# Designing a minibinder for Pectinatus YlqD

This site on the YlqD protein of Pectinatus poses a mixed chemical problem. Its strands present aliphatic side chains and backbone hydrogen-bonding groups, while its helices carry many charges, and a 67-residue minibinder has to accommodate both. Every structure and binding outcome here is computed, not measured.

Target sequence: MDSITLQSPVTVKAKVTEKFKTDMLFNLKREIEKIDAEVSHIDKDMKQLLAEENNDMQRVSAMLQRMEEEKHKRLSYKENLNHKIADTEGLEIGAEVVQGTLQRLIEIKVGDMMPEIMNTELLVEDGKIIEMRA

Starting binder: MKEEFYLEVGPEQKVYKLTLDLDDPDDSKALLFALQLLSNPFADEEDVDEAKEEFARSGGSMEEVSR

The predicted pose of the binder on its target:
Amino acid sequence: MDSITLQSPVTVKAKVTEKFKTDMLFNLKREIEKIDAEVSHIDKDMKQLLAEENNDMQRVSAMLQRMEEEKHKRLSYKENLNHKIADTEGLEIGAEVVQGTLQRLIEIKVGDMMPEIMNTELLVEDGKIIEMRA
Amino acid sequence: MKEEFYLEVGPEQKVYKLTLDLDDPDDSKALLFALQLLSNPFADEEDVDEAKEEFARSGGSMEEVSR
């Protein structure tokens, strides 16, 4: 066997520009608005459940607990989004921010440099790939 | 030249194959859009469809990989 195929992570980073900060803040605030709407719907559903005549208190209690858990998950995520907003506002132009991780398939052979093929990073500035680090 | 990457999304760990040209800035913008949008643990099918549309506008693609 002369080679094998592996999944290798690719880290995508963005170089901070004014446009990046503006776009990122817009998207974070949009996510918060969506989360707020979802929490509002959960609150309305819980209020409606409590207002209905229902003889099965165990079922109602279980449903309320599930709804509270779903609300809590969303509020916790919203708190993370608010932190990201503050972090984004404080970013300096030219800083690098991790955006996410992709996987790619690579073929390795005898003699390959393992660190080089295992540590790929893509640096994007305003939609353009300006650097690929291996 | 188009490259293929794989992105795992959401609590069900669905995997999407991304096809994009790293030299095409429209594909790179679609990639960043998708990464930002789909990092939301509550991302739903509408969010996935929005990301797919962004890739389609850029000439790339985002397709679910069956497991």

The starting binder lays its first strand along the target's, with a backbone hydrogen bond from Y6 to target Q103. Its first helix covers the target's strands, and the following loop and helix meet the target's helices. Each design edits the incumbent, the best binder so far.

## 1. L32M/N40S

Against the starting binder, L32M/N40S is predicted to bind better. In the first helix, M32 keeps leucine's contacts with target Q99 and V124 and also reaches V12. In the loop, S40 stays against target Y77 and gains a hydrogen bond to target E31. Either gain could outweigh the packing lost at binder S28 and L35. Both edits carry forward.

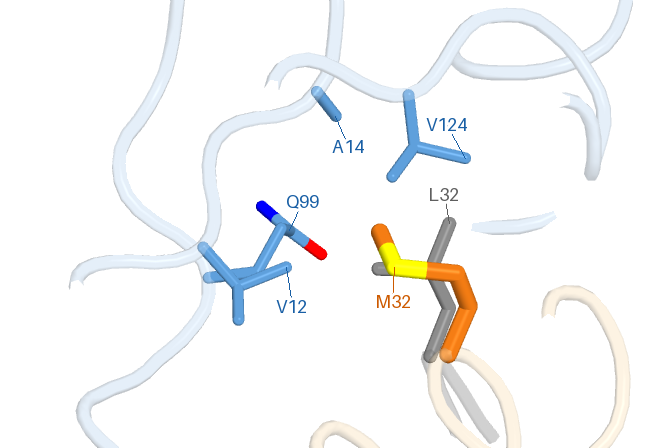
L32M with target V12, A14, Q99 and V124, showing the old side chain in gray, the new in orange and target residues in blue. The close-ups each come from a single predicted structure, whose polar contacts are dashed; the description keeps to bonds found in a majority of the models.

## 2. F5T/D47P

Taken together, F5T/D47P appears to strongly disfavor binding in the model. On the first strand, F5 lies against target V10, L102 and R104, whereas threonine offers only a hydrogen bond to the target Q103 backbone. P47 loses the salt bridge to target K34 and may also strain the binder's second helix.

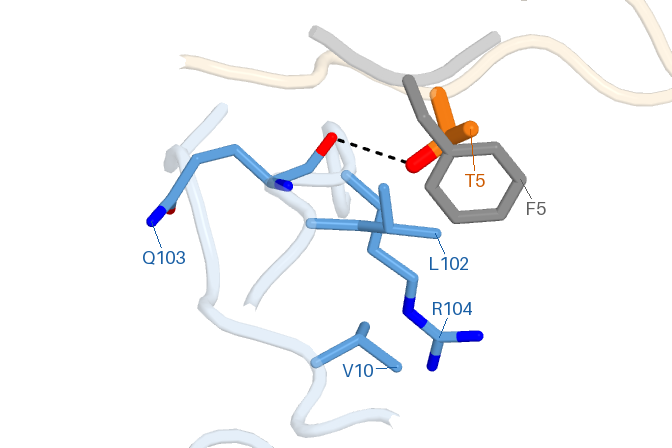
F5T with target V10, L102, Q103 and R104.

## 3. S39G/G60A

With S39G/G60A, the design is expected to bind about as strongly as the incumbent. Neither helix position 39 nor loop position 60 has a steady target contact before or after, which fits the result. The incumbent stays.

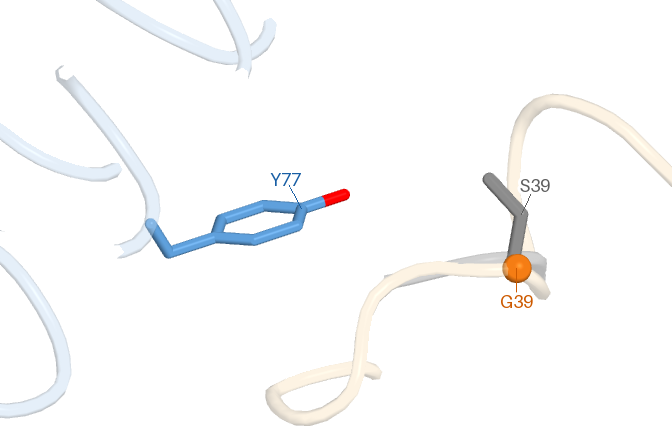
S39G with target Y77.

## 4. F42Q/E50D

For F42Q/E50D, predicted binding worsens. Loop residue F42 nestles among target I35, K73, R74 and Y77, but glutamine keeps only Y77, probably because it offers less nonpolar surface. D50 gives up a marginal contact with target R30. Binder Q36 and S40 also lose their hydrogen bonds to the target.

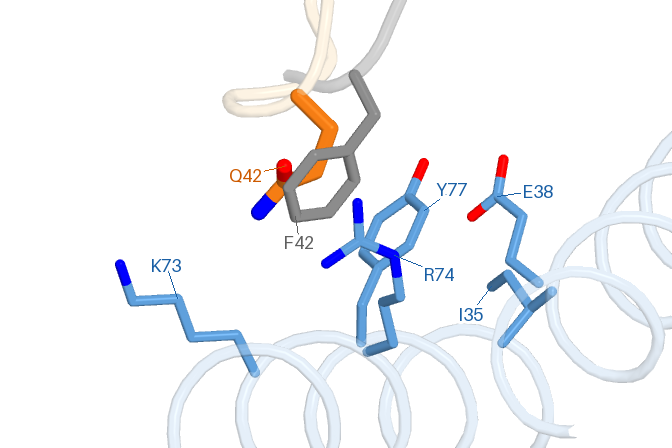
F42Q with target I35, E38, K73, R74 and Y77.

## 5. S40N/P41N

Relative to the incumbent, S40N/P41N is predicted to be worse. Restoring N40 keeps the contact with target Y77 but forfeits the hydrogen bond to target E31. N41 loses proline's contact with that tyrosine, and binder F42 parts from target K73. The loop may be less well shaped without proline.

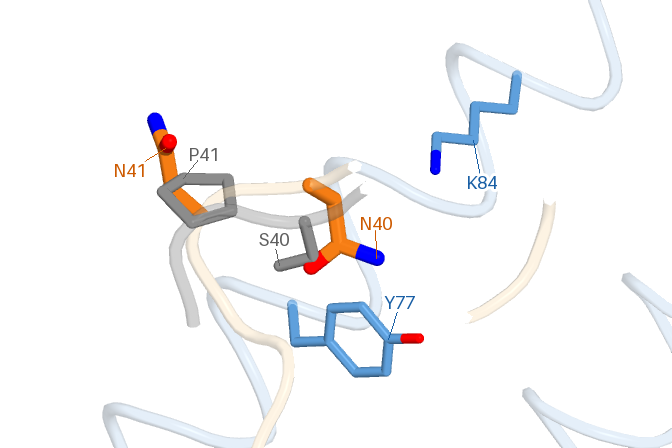
S40N/P41N with target Y77 and K84, the old binder laid onto the new pose.

## 6. L35W/S40V

As a pair, L35W/S40V appears to weaken modelled binding greatly. In the first helix, L35 touches target V12, and tryptophan adds target Q99 through L102. However, V40 cannot hydrogen-bond to target E31, and binder F5, Q36 and F42 each lose a contact. The bulky ring may displace its neighbors.

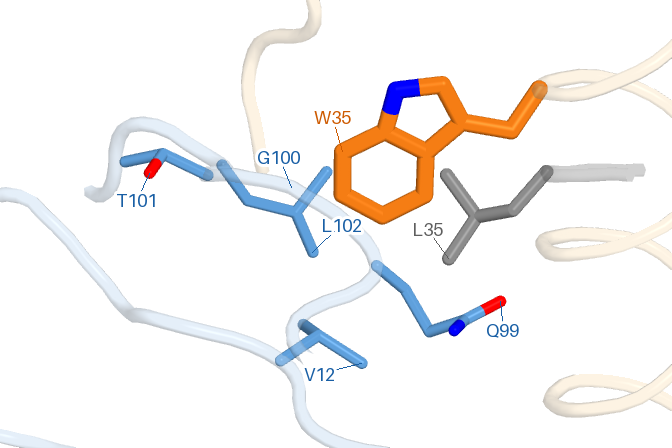
L35W with target V12, Q99, G100, T101 and L102.

## 7. F5D/L35I

The F5D/L35I design is expected to bind far more weakly than the incumbent. It cannot be placed reliably on the target, so its contacts are unknown. A carboxylate is plausibly a poor substitute for the ring beside target V10 and L102, though branched I35 could also fit poorly at target V12.

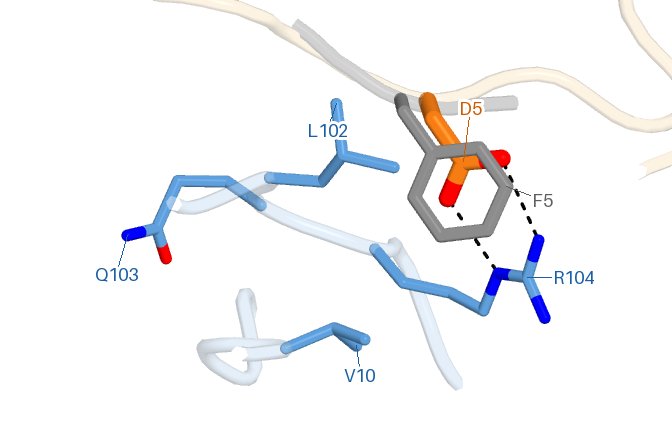
F5D with target V10, L102, Q103 and R104.

## 8. L22G/P41Q

With L22G/P41Q, computed binding worsens sharply. Loop residue L22 rests on target I129, which glycine only grazes. Q41 still meets target Y77, while binder K29 leaves target G127. Lost hydrophobic cover and looser loops are both plausible causes.

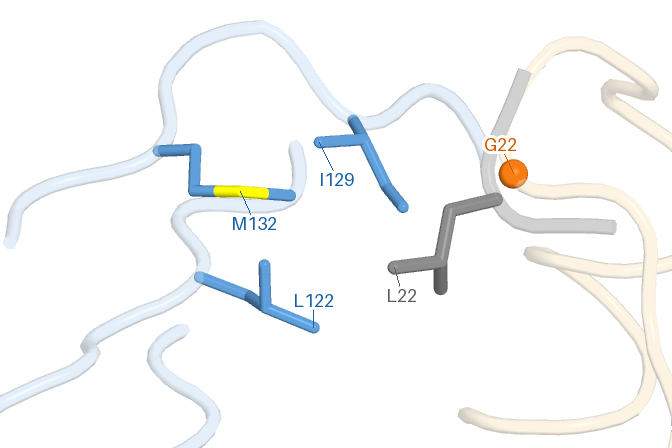
L22G with target L122, I129 and M132.

## 9. L22Y/D44Q

Compared with the incumbent, L22Y/D44Q is predicted to bind worse. Y22 keeps target I129 and adds target L122 and M132. Loop position 44, previously without a steady partner, gains a hydrogen bond to target E38. These added contacts do not explain the decline.

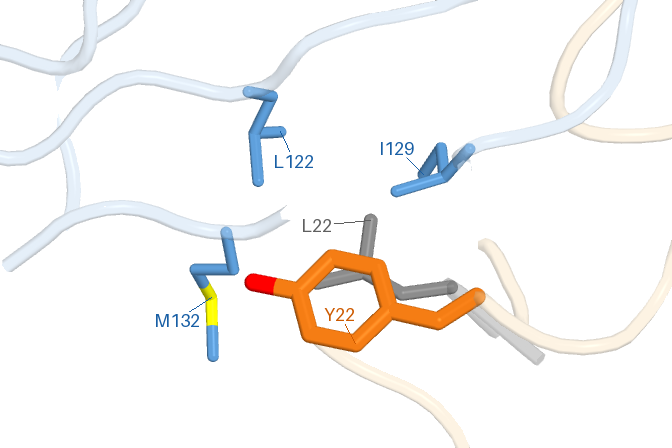
L22Y with target L122, I129 and M132.

## 10. F5V/L31F

Together, F5V/L31F appears highly unfavorable for predicted binding. No trustworthy complex emerges. Binder F5 and first-helix L31 both touch target L102 in the incumbent, so shrinking one and enlarging the other may spoil their shared fit.

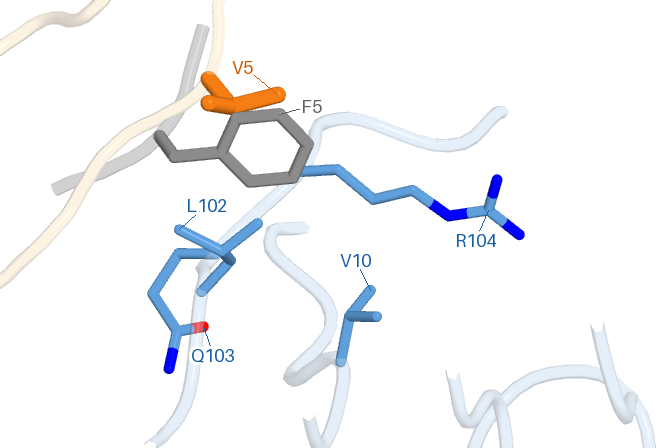
F5V with target V10, L102, Q103 and R104.

## 11. F5W/L22A

The F5W/L22A design is modelled as binding much more weakly than the incumbent. W5 retains target L102 and R104 but misses V10, and A22 scarcely reaches target I129. Both hydrophobic patches seem less well covered, and either could account for the loss.

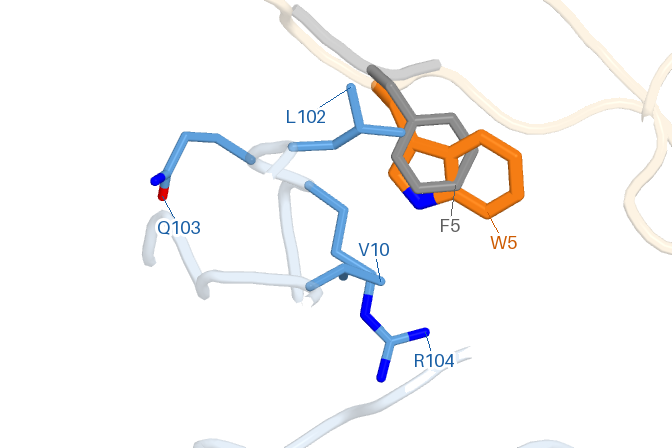
F5W with target V10, L102, Q103 and R104.

## 12. F5N/L22F

For F5N/L22F, predicted binding falls steeply. N5 also keeps target L102 and R104 without V10, and binder Y6 loses its packing against target Q103. F22 extends from target I129 to L102 and L122. That wider reach either fails to offset a polar residue at position 5 or is itself unhelpful.

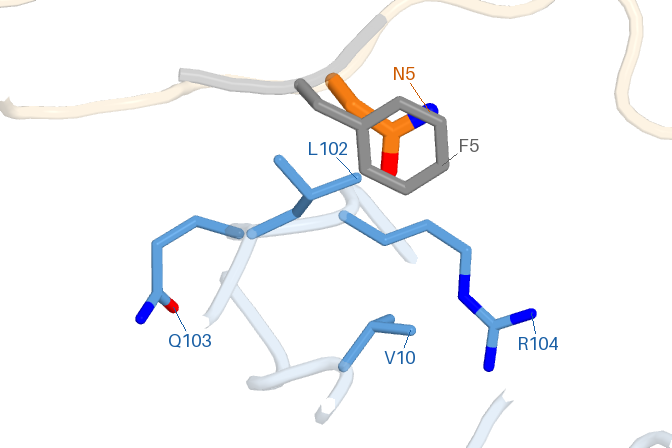
F5N with target V10, L102, Q103 and R104.

## 13. D44T/E50A

Against the incumbent, D44T/E50A is computed to be roughly equivalent. Position 44 has no steady partner either way, and A50 in the second helix sheds only a glancing contact with target R30. This tolerance suggests that F42Q is the costlier edit in design 4. The incumbent stays.

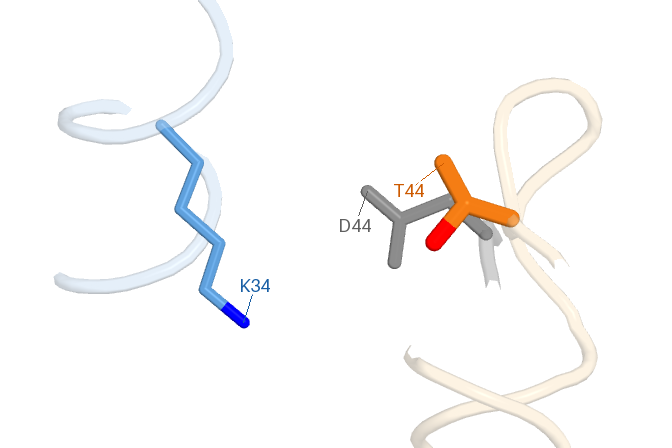
D44T with target K34.

## 14. L7Q/L22Y

In combination, L7Q/L22Y appears to disfavor modelled binding heavily. Strand residue Q7 still meets target L102, now setting a polar amide against a nonpolar partner. Y22 adds target M132 to I129. Binder Y6 and K29 lose packing, while S28 and L35 gain some. The drop exceeds that of design 9, which points to L7Q without isolating it.

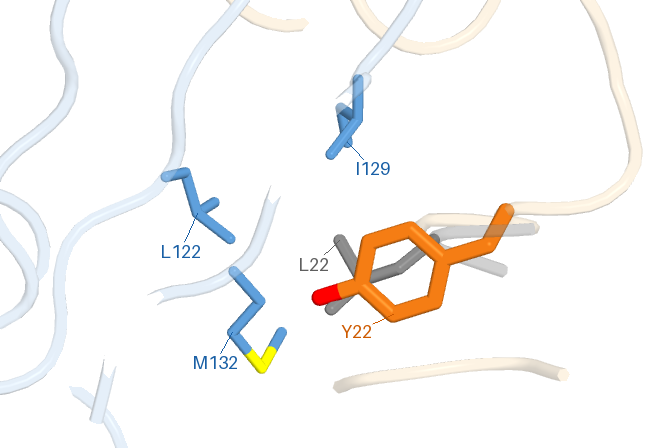
L22Y with target L122, I129 and M132.

## 15. P41N/F42G

The P41N/F42G design is expected to bind more weakly than the incumbent. N41 leaves target Y77, and G42 retains only a faint touch there in place of the ring's broad contact. Hydrogen bonds to target N27 and E31 vanish. New links from binder S40 to target Y77 and binder E46 to target K34 apparently cannot compensate.

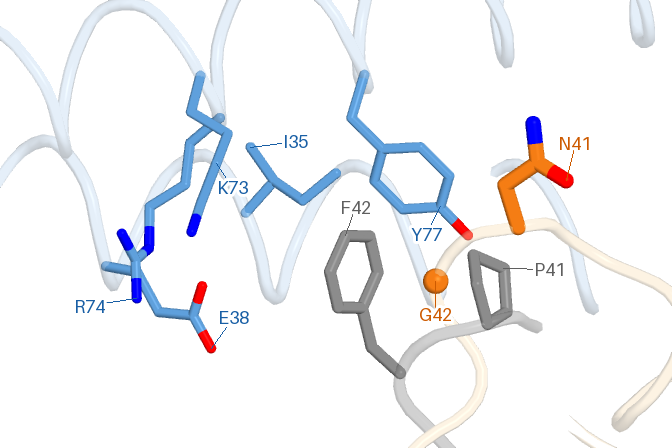
P41N/F42G with target I35, E38, K73, R74 and Y77.

## 16. F5K/M32R

With F5K/M32R, predicted binding worsens greatly. The binder's placement is too uncertain to assign contacts. Both edits put positive charge where nonpolar side chains cover target valines (V10 for F5, V12 and V124 for M32), and burying those charges is probably costly.

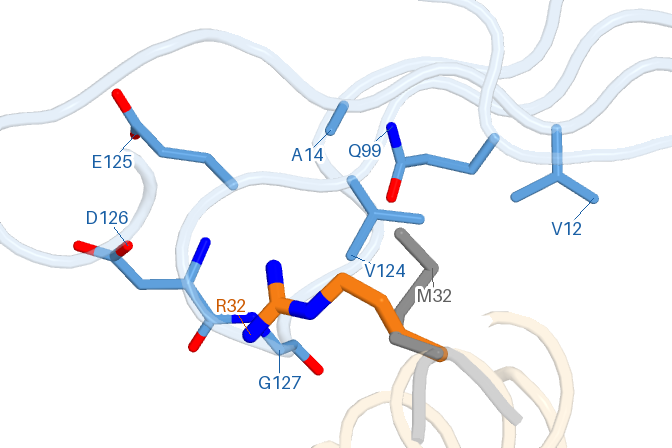
M32R with target V12, A14, Q99 and V124 through G127, the variant laid onto the earlier design's pose.

## 17. P25E/S28I

Relative to the incumbent, P25E/S28I is predicted to bind better. In the first helix, P25 only brushes target G127, and S28 skims target G127 and I129. E25 now lies along target K128 and forms a salt bridge with it, while I28 settles against target V124, G127 and I129. Charge pairing and hydrophobic burial may both contribute, and both edits are kept.

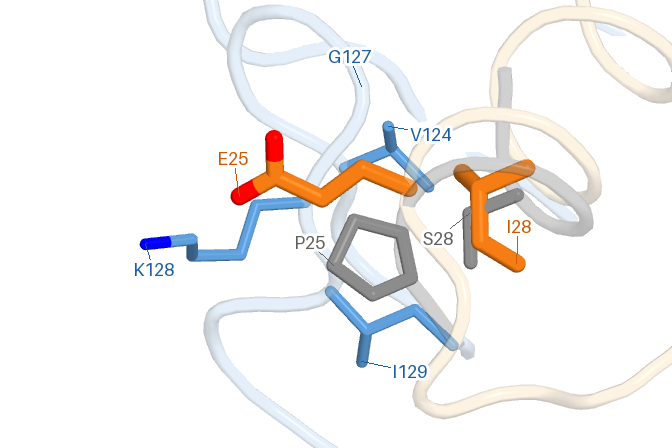
P25E/S28I with target V124, G127, K128 and I129.

## Final design and interface preferences

The best design overall carries P25E/S28I/L32M/N40S. It is predicted to bind far better than the start, with a confidently modelled interface.

Final binder: MKEEFYLEVGPEQKVYKLTLDLDDEDDIKALMFALQLLSSPFADEEDVDEAKEEFARSGGSMEEVSR

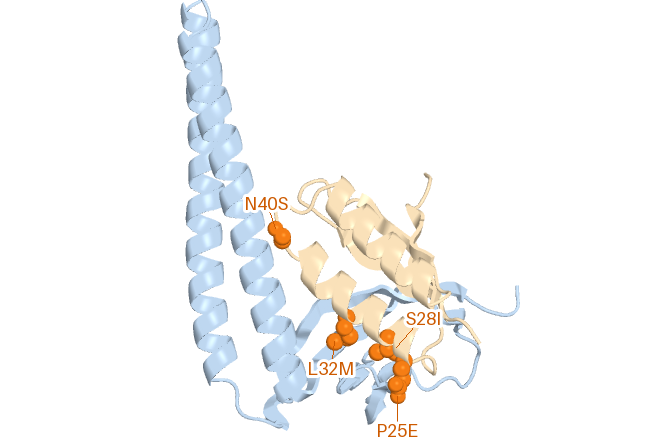
The final complex, with the target pale blue, the binder pale orange and side chains that differ from the start as orange spheres.

Over the target's strands, the predictions favor fitted nonpolar side chains: binder F5, L7 and L31 around target L102, binder L22 and I28 at target I129, and binder M32 and L35 at target V12. Binder Y6 pairs with the target backbone, and acidic E25 complements target K128.

At the target's helices, they favor a binder loop with a small hydrogen-bonding residue at 40, proline at 41 and an aromatic ring at 42, all against target Y77. Binder Q36 and D47 supply polar links to target N27 and K34. Binder positions 39, 44, 50 and 60 tolerate some substitutions.

Because edits come in pairs, individual preferences remain inferences. Still, the predictions argue against replacing binder F5 or L22, putting polar or charged groups on the hydrophobic patches, stripping the loop of its ring, or adding bulk at 31 or 35.